How does an antibody grip a site where greasy side chains sit among glycines and polar backbone? It has to cover the hydrocarbon without leaving hydrogen-bonding groups buried and unpaired. That is the problem posed by the Nup35-type RRM domain of Saccharomyces cerevisiae nucleoporin NUP53, approached here through a ranked series of antibody Fv variants.

The target sequence: NWDDHAIIIFGYPETIANSIILHFANFGEILEDFRVIKDFKKLNSKNMSKSPSLTAQKYPIYTGDGWVKLTYKSELSKSRALQENGIIMNGTLIGCVSYSPAALKQ

The starting Fv: VH: QVQLVQSGAEVKKPGASVKVSCKASGYTFSIQFNNWVRQATGQGLEWMGWMFPFFGVAGYAQKFQGRVTMTRNTSISTAYMELSSLRSEDTAVYYCARFHPPDGEDSPYLLDVWGQGTTVTVSS VL: QSVLTQPPSVSAAPGQKVTISCSGSSSNILAYNVYWYQQLPGTAPKLLIYSNSNRPSGIPDRFSGSKSGTSATLGITGLQTGDEADYYCGTLLRGRRFYLVFGGGTKLTVL

Folding the sequences together gives this model.
């Protein structure tokens, strides 16, 4: 359904959460309305529209200490992002996995 | 008291598999990366891979890709490492260790708590 | 062949000072912090130094660490017979994936 293009990123200290989101935004458009992505677009665009987004109502931010759900617009972007499982960011180990509601019940 | 306690020594024939367990206590097992490192007799330390218990997701060193499987049972706070198609050069002590991420500093503590080790001997 | 090069052995008398070197490259020590592990005979490795120079709780201050360029050094002062052990440096390998590399180890003998 709506979560088919979603992943969970995990294992990072909360102090780098914004850097995590920005790094993974490089793989494609993120449907959740993260403040850090919004600020990044302002810095890199002079003509960006500020119109309200209906997609923010469908894709609420879902995050906790050291983990975050990201939903991509395209399956290709999700597939590329999943290849980042096991990378080093800021000297630490980062994991990621396809999102499913059952994955969070463990 | 943070502790990792491993299963006992194993003797295996070439071609067999071995599964080593690592029971954690004193910390929240589900949200800390579990790692495996081996040490052949008289040799150094060789990292094998990591596993994150909550999701059961693992990443393996290329050398072991295809032969190693790292799993867990979170209800008993236990990690497992299974190595298949054993060879004599797999004779080693196998350690589990906890990866501790940064605690407000720029870098993690890395592998801060180690199990006591499990000797695996592969002989004809 | 270890990616990180350590002398195979060092020795000194009780009460003296010793240093153990760990030589790497731009692919590891230059890029990432260095960690030291002590392995007493018949035991598992124990974290001794993290993030180049920091001591975990319970490690006495006679153990010290430093990093300069592509090299790291473990210093031990006031040597005790109980310090007789193998010492390993460790760090990350530069690349796409998290990968830990260790030095070949240095056997410290206290004469």
């Amino acid at each position: 359904n709506w979560d088919d293009h979603a992943i969970i990123i995990f294992g990072y200290p909360e102090t780098i959460a914004n850097s995590i989101i920005l790094h993974f935004a490089n793989f494609g458009e993120i449907l959740e309305d993260f403040r850090v992505i919004k600020d990044f677009k302002k810095l890199n665009s002079k003509n960006m529209s500020k119109s309200p987004s209906l997609t923010a109502q469908k894709y609420p931010i879902y995050t906790g200490d050291g983990w975050v759900k990201l939903t991509y617009k395209s399956e290709l972007s999700k597939s590329r992002a999943l290849q980042e499982n096991g990378i080093i960011m800021n000297g630490t180990l980062i994991g990621c996995v396809s999102y499913s509601p059952a994955a969070l019940k463990q | 008291q943070v502790q990792l306690v491993q299963s006992g020594a194993e003797v295996k024939k070439p071609g067999a598999s071995v599964k080593v367990s690592c029971k954690a206590s004193g910390y929240t097992f589900s949200i800390q990366f579990n790692n495996w490192v081996r040490q052949a007799t008289g040799q150094g330390l060789e990292w094998m891979g990591w596993m994150f218990p909550f999701f059961g997701v693992a990443g393996y060193a290329q050398k072991f890709q295809g032969r190693v499987t790292m799993t867990r049972n979170t209800s008993i706070s236990t990690a497992y490492m299974e190595l298949s198609s054993l060879r004599s050069e797999d004779t080693a002590v196998y350690y589990c260790a906890r990866f501790h991420p940064p605690d407000g500093e720029d870098s993690p503590y890395l592998l801060d708590v180690w199990g006591q080790g499990t000797t695996v001997t592969v002989s004809s | 062949q270890s990616v990180l090069t350590q002398p195979p052995s060092v020795s000194a008398a009780p009460g003296q000072k010793v240093t153990i070197s760990c030589s790497g490259s731009s692919s590891n020590i230059l890029a990432y912090n260095v960690y030291w592990y002590q392995q007493l005979p018949g035991t598992a490795p124990k974290l001794l130094i993290y993030s180049n120079s920091n001591r975990p709780s319970g490690i006495p201050d006679r153990f010290s660490g430093s990093k300069s360029g592509t090299s790291a050094t473990l210093g031990i002062t006031g040597l005790q017979t109980g310090d007789e052990a193998d010492y390993y440096c460790g760090t990350l390998l530069r690349g796409r994936r998290f990968y830990l590399v260790f030095g070949g180890g240095t056997k410290l003998t206290v004469l």

All structures and outcomes here come from computation, not from experiment. Residues are numbered sequentially along each chain, with no antibody numbering scheme, and the binder's are labelled heavy or light.

The heavy F55W variant's predicted affinity for the target is about the same as the start's. In CDR-H2, heavy Phe55 rests against target Ile8, Phe10, Val97, Ala103 and Leu104. Tryptophan touches the same hydrophobic set, so its larger ring seems to add nothing, and the starting design stays.

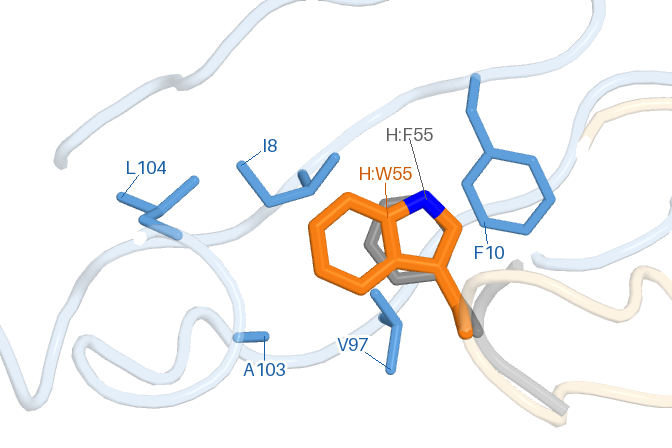
Heavy F55W, with the old side chain gray, the new one orange, and target Ile8, Phe10, Val97, Ala103 and Leu104 blue. Here and below, any dashes link polar atoms that lie close in one sampled model; the discussion ignores those that don't recur across predictions.

The heavy A58T + P108R mutant looks like an improvement in the predictions. In CDR-H3, heavy Pro108 only grazes target Gly91, whereas arginine reaches target Pro13 and hydrogen-bonds to Thr92. Heavy Thr58 in CDR-H2 gains a hydrogen bond from its backbone to target Asn85. Either new polar contact could be responsible, and both changes carry forward.

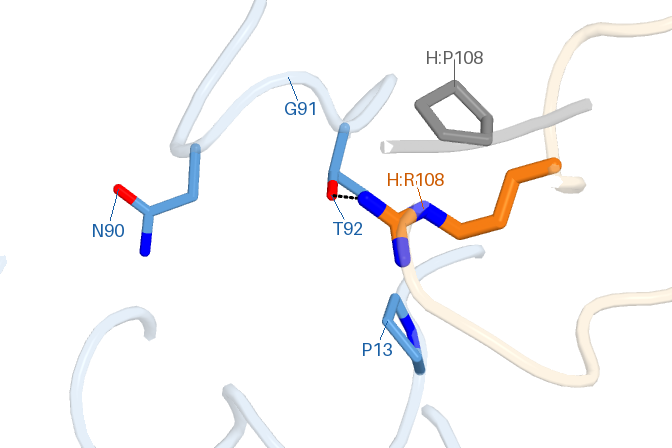
Heavy P108R beside target Pro13, Asn90, Gly91 and Thr92.

For light F98L, the computed outcome is a loss of binding. Both residues at this CDR-L3 position pair backbone to backbone with target Gly86 and lie against Ile88 and Leu93. Leucine may cover them less fully, though contacts also shift elsewhere, with heavy Val57 leaving target Val97. The change is dropped.

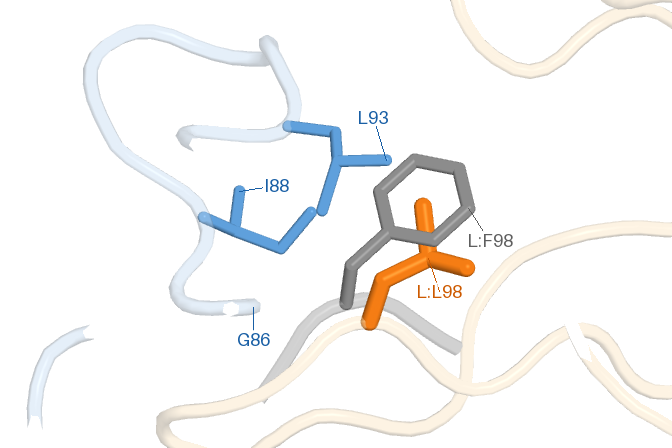
Light F98L with target Gly86, Ile88 and Leu93.

The heavy I31T + light F98L variant shows reduced binding in the model and is set aside. Heavy position 31, in CDR-H1, has no stable contact either way. Light Leu98 keeps the phenylalanine's partners, but heavy Phe33 loses target Phe10 and Gly11, and heavy Trp50 loses target Asn85, suggesting a looser fit.

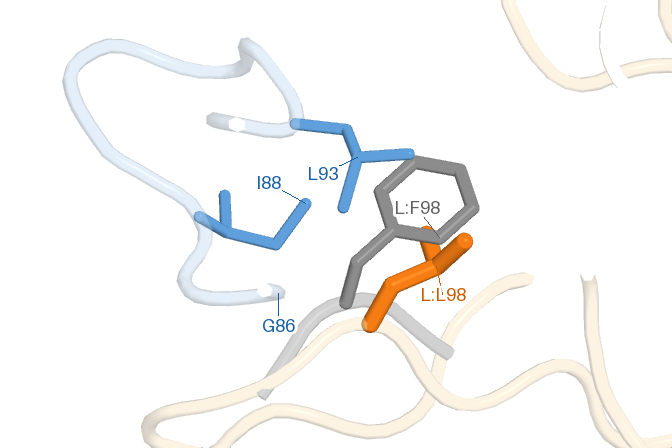
Light F98L against target Gly86, Ile88 and Leu93.

As far as predicted binding goes, heavy S107A is slightly beneficial. Neither serine nor alanine at this CDR-H3 position steadily touches the target, so the contacts don't explain the gain. This becomes the best design so far.

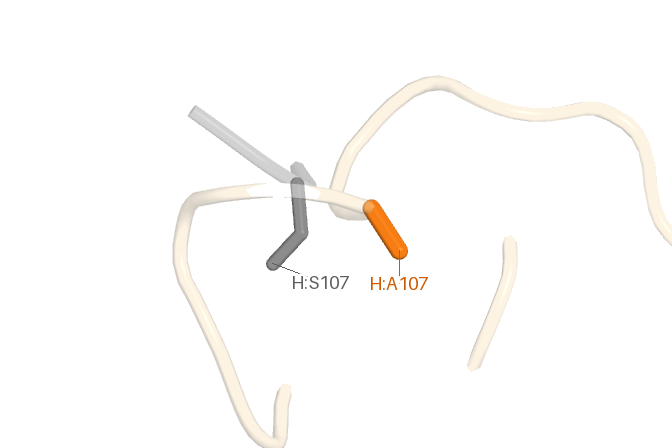
Heavy S107A, with no target residue close enough to draw.

Introduced into this binder, heavy F54K + light R97K is a slight improvement for modelled binding, and both are kept. Heavy position 54 in CDR-H2 trades ring contacts with target Leu104 and Gln106 for a hydrogen bond to the Gln106 backbone. In CDR-L3, light Lys97 preserves arginine's bonds to the backbone of target Gln83 and Asn85 and also leans on Gly86. Lysine is a natural partner for backbone carbonyls, but neither change can be credited alone.

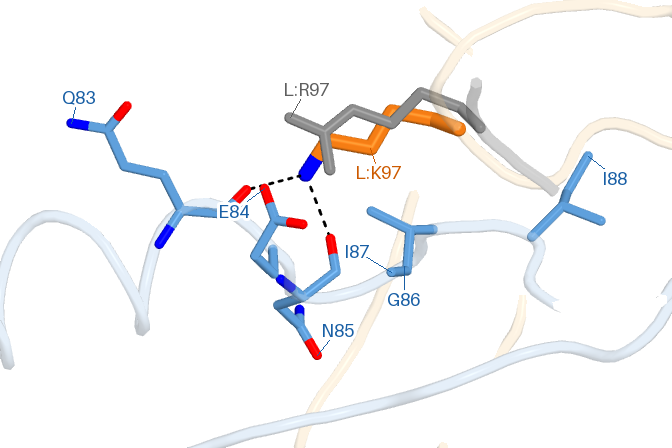
Light R97K alongside the target stretch from Gln83 to Ile88.

The heavy F33I + W50L variant's computed affinity falls sharply, and it cannot be placed reliably on the target. Beforehand, heavy Phe33 in CDR-H1 covers target Phe10, Gly11 and Leu93, while heavy Trp50 in CDR-H2 covers target Asn85, Gly86 and Leu93. Flat rings can lie close over glycine, a fit that branched side chains may be unable to copy. Neither change survives.

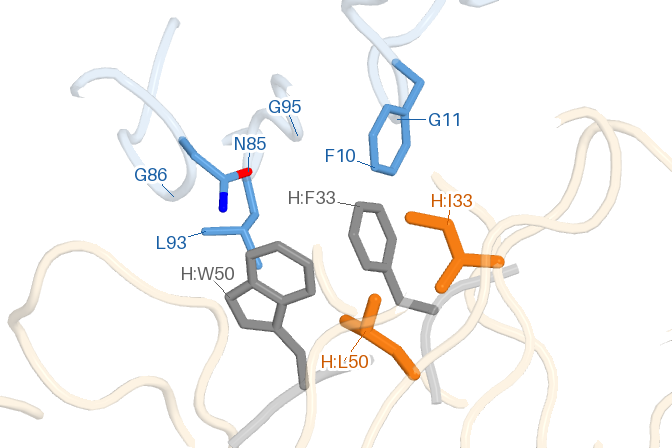
Heavy F33I + W50L among target Phe10, Gly11, Asn85, Gly86, Leu93 and Gly95.

Honestly, the heavy V57A + Y109L mutant looks like a wash for predicted binding. Heavy Ala57 in CDR-H2 still meets target Phe10 but no longer reaches Val97, while heavy Leu109 in CDR-H3 adds target Thr92 to its Gly91 contact. These small shifts may cancel, and the best design so far stands.

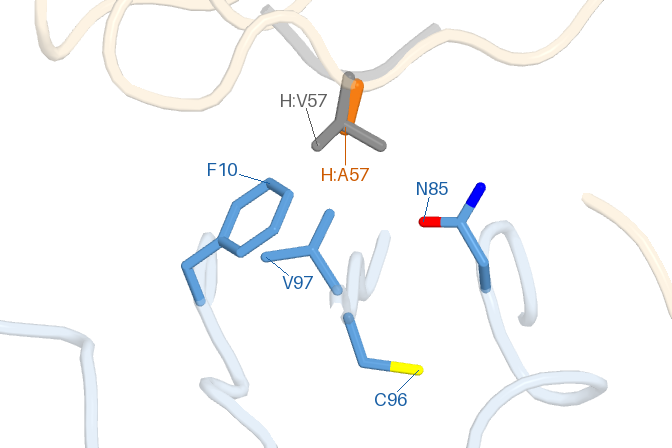
Heavy V57A near target Phe10, Asn85, Cys96 and Val97.

The expected outcome of heavy W50T for engaging the target is a large loss, with no trustworthy bound arrangement, and it is discarded. This design isolates the tryptophan. Threonine is probably far too small to replace an indole that spans target Asn85, Gly86 and Leu93.

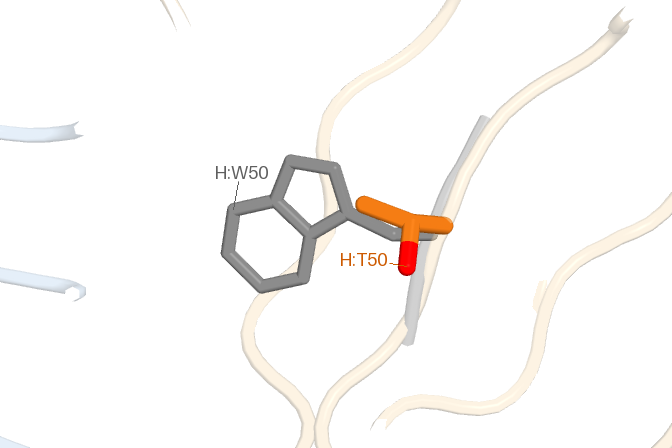
Heavy W50T, with the old binder laid onto the new pose and no target residue close enough to draw.

The heavy V57G + light F98L variant shows improved predicted binding and becomes the best design so far. Heavy Gly57 largely gives up valine's contacts with target Phe10 and Val97, while light Leu98 retains target Gly86, Ile88 and Leu93. Heavy Trp50 now meets target Phe10 instead of Gly86, and heavy Lys54 and Phe55 reach target Trp67. Since light F98L was unfavorable earlier, removing the valine may let CDR-H2 settle differently, but the glycine is not tested alone.

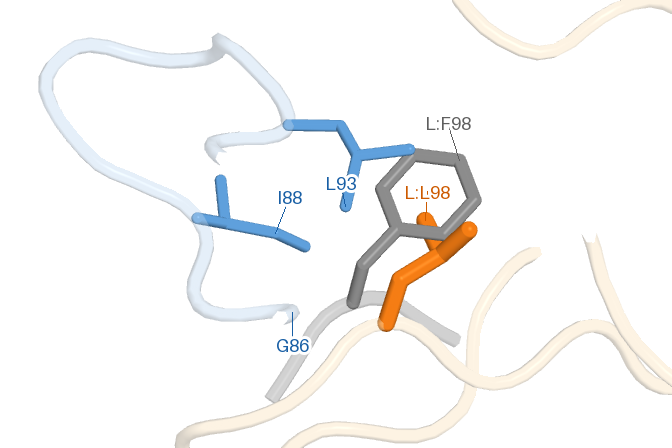
Light F98L next to target Gly86, Ile88 and Leu93.

As far as modelled binding goes, heavy W50S + K54D is severely detrimental and is not kept. Heavy Trp50 had covered target Phe10, Asn85 and Leu93, and heavy Lys54 had lain against target Trp67; afterward, no dependable pose emerges. Losing the indole could suffice, as with threonine, so the aspartate's share is unknown.

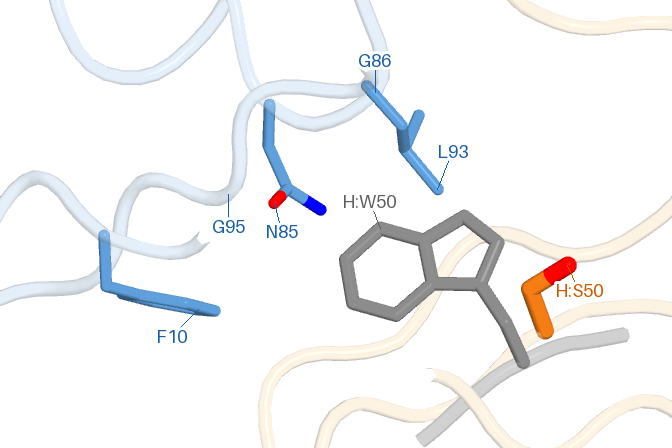
Heavy W50S with target Phe10, Asn85, Gly86, Leu93 and Gly95.

Introduced into this binder, light R96V is predicted to be neutral. Light Arg96 in CDR-L3 forms a salt bridge with target Glu84, whereas valine merely brushes target Gly86, Ile87 and Ile88. The charge pair apparently contributes little, as is common when water competes for both partners. Arginine stays.

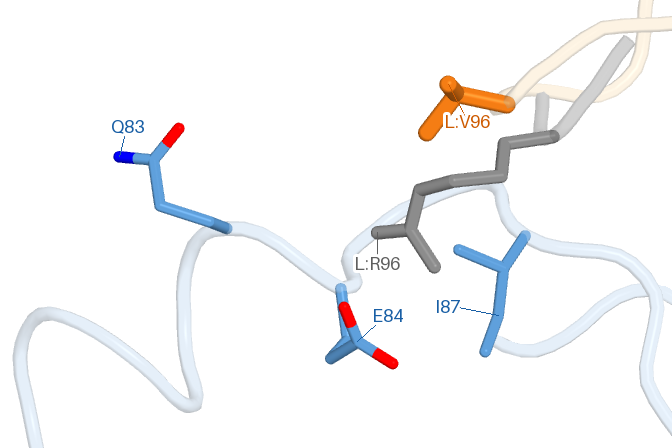
Light R96V near target Gln83, Glu84 and Ile87.

The heavy W50Y + light L98I variant's expected affinity decreases, and the pair is dropped. Heavy Tyr50 hydrogen-bonds to target Asn85 and the Gly86 backbone and still touches Leu93, but loses Phe10. Light Ile98 keeps leucine's contacts. The new bonds may not repay the lost ring surface, although isoleucine's different branching could also matter.

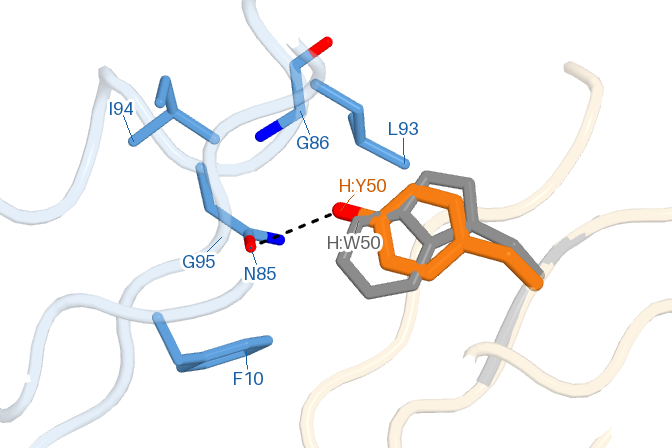
Heavy W50Y among target Phe10, Asn85, Gly86, Leu93, Ile94 and Gly95.

The heavy F52Y + K54Q mutant looks like a wash in the model. In CDR-H2, heavy Tyr52 keeps target Phe10 and adds Gly11, while heavy Gln54 only skims target Trp67, where lysine had rested. A small gain may offset a small loss, and neither change is adopted.

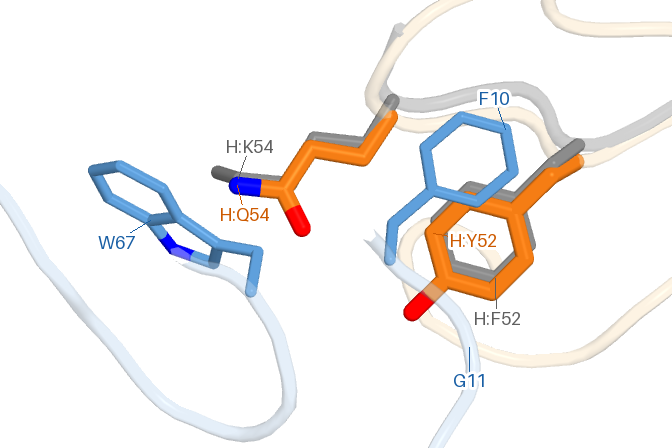
Heavy F52Y + K54Q with target Phe10, Gly11 and Trp67.

For heavy D103T, the computed outcome is essentially no change in binding. This CDR-H3 position makes no lasting target contact with or without its charge, which probably explains the indifference. Heavy Thr74 picks up target Gln106, but the best design so far remains.

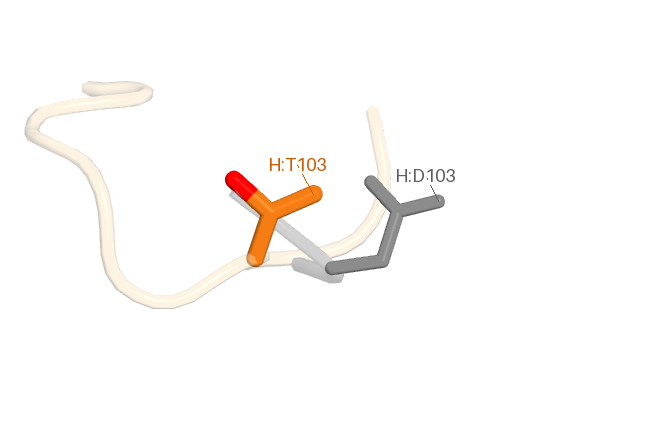
Heavy D103T, with no target residue near enough to show.

The heavy G57A + Y109L variant shows about the same predicted binding and is passed over. Heavy Ala57 settles on target Phe10 as heavy Trp50 leaves it. Heavy Leu109 gives up tyrosine's hydrogen bonds to the backbone of target Gly91 and Thr92, but keeps touching Gly91 and Leu93 and adds Ile88. Hydrophobic contact may compensate for the missing bonds.

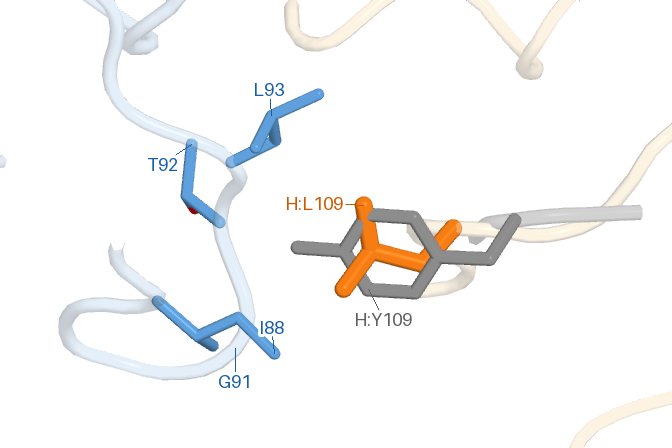
Heavy Y109L beside target Ile88, Gly91, Thr92 and Leu93.

As far as expected binding goes, heavy D103T + Y109F is neutral and is not carried forward. Heavy Thr103 again has no steady partner. Heavy Phe109 loses tyrosine's hydrogen bonds but covers target Ile88, Gly91, Thr92 and Leu93, further suggesting that the hydroxyl is dispensable.

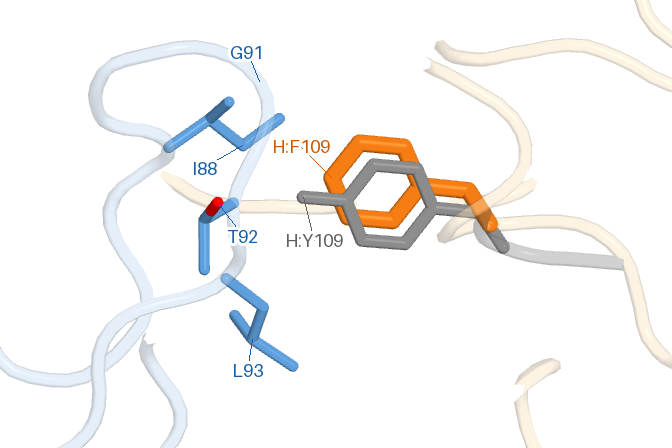
Heavy Y109F against target Ile88, Gly91, Thr92 and Leu93.

Introduced together, heavy F29S + R108I makes little difference to computed binding. Heavy Ile108 loses arginine's hydrogen bonds to target Asn90 and Thr92, but still touches Gly91 and bonds to it backbone to backbone. Heavy position 29 stays off the interface, while its CDR-H1 neighbors Ser30 and Ile31 reach target Asp65, perhaps compensating. Neither change is kept.

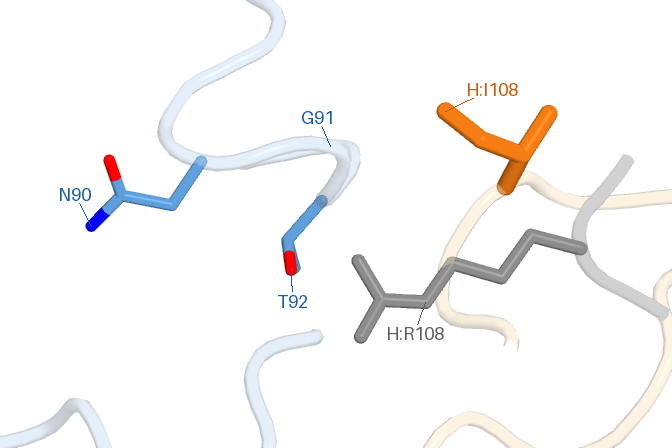
Heavy R108I with target Asn90, Gly91 and Thr92.

The heavy F33Y + light L92G variant's predicted affinity is maintained. Heavy Tyr33 preserves the ring's contacts and adds hydrogen bonds to the backbone of target Leu93 and Gly95, while light Gly92 in CDR-L3 loses a faint touch on target Ile88. The bonds may only repay the cost of stripping water from the hydroxyl. The best design so far is unchanged.

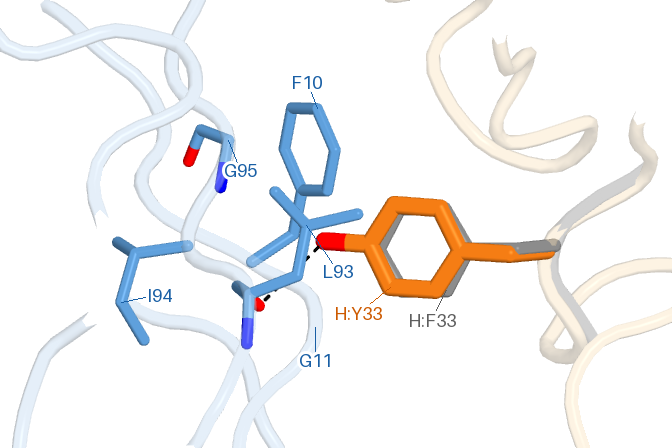
Heavy F33Y among target Phe10, Gly11, Leu93, Ile94 and Gly95.

The best design overall carries heavy F54K + V57G + A58T + S107A + P108R and light R97K + F98L. It is predicted to bind far better than the start, with a confidently modelled interface.

Its sequence: VH: QVQLVQSGAEVKKPGASVKVSCKASGYTFSIQFNNWVRQATGQGLEWMGWMFPKFGGTGYAQKFQGRVTMTRNTSISTAYMELSSLRSEDTAVYYCARFHPPDGEDARYLLDVWGQGTTVTVSS VL: QSVLTQPPSVSAAPGQKVTISCSGSSSNILAYNVYWYQQLPGTAPKLLIYSNSNRPSGIPDRFSGSKSGTSATLGITGLQTGDEADYYCGTLLRGRKLYLVFGGGTKLTVL

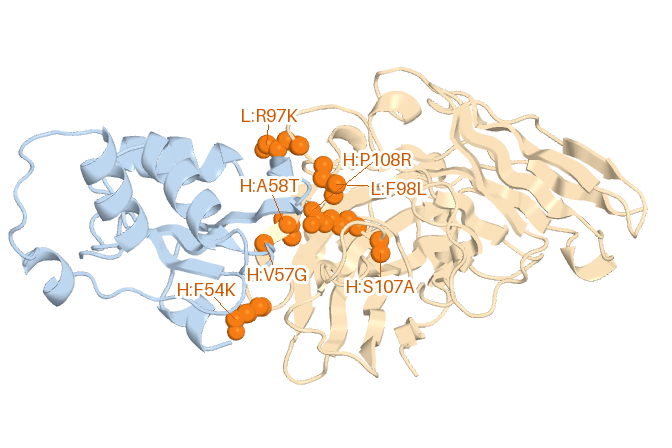
The final complex, with the target pale blue, the binder pale orange and side chains that differ from the start as orange spheres.

So what does this target want? The predictions favor aromatic cover over target Phe10, Gly11 and Leu93, supplied by heavy Phe33, Trp50, Phe52, Phe55 and Phe99. The clearest preference is for tryptophan at heavy position 50. Designs with a different aromatic at heavy 33, 52 or 55 hold level.

Around that core, they favor hydrogen bonds to the target stretch from Gln83 to Thr92, many involving backbone, made by heavy Thr58 and Arg108 and light Lys97 and Leu98. Heavy 109 accepts tyrosine, phenylalanine or leucine. Light 98 offers a hydrophobic side chain to target Ile88 and Leu93, with leucine coming out ahead only alongside glycine at heavy 57.

The main thing to avoid is shrinking heavy Trp50, since every design that does so is predicted to bind worse, and far worse without a ring. The salt bridge to target Glu84 appears optional, and extra hydrogen bonds do not guarantee a predicted gain.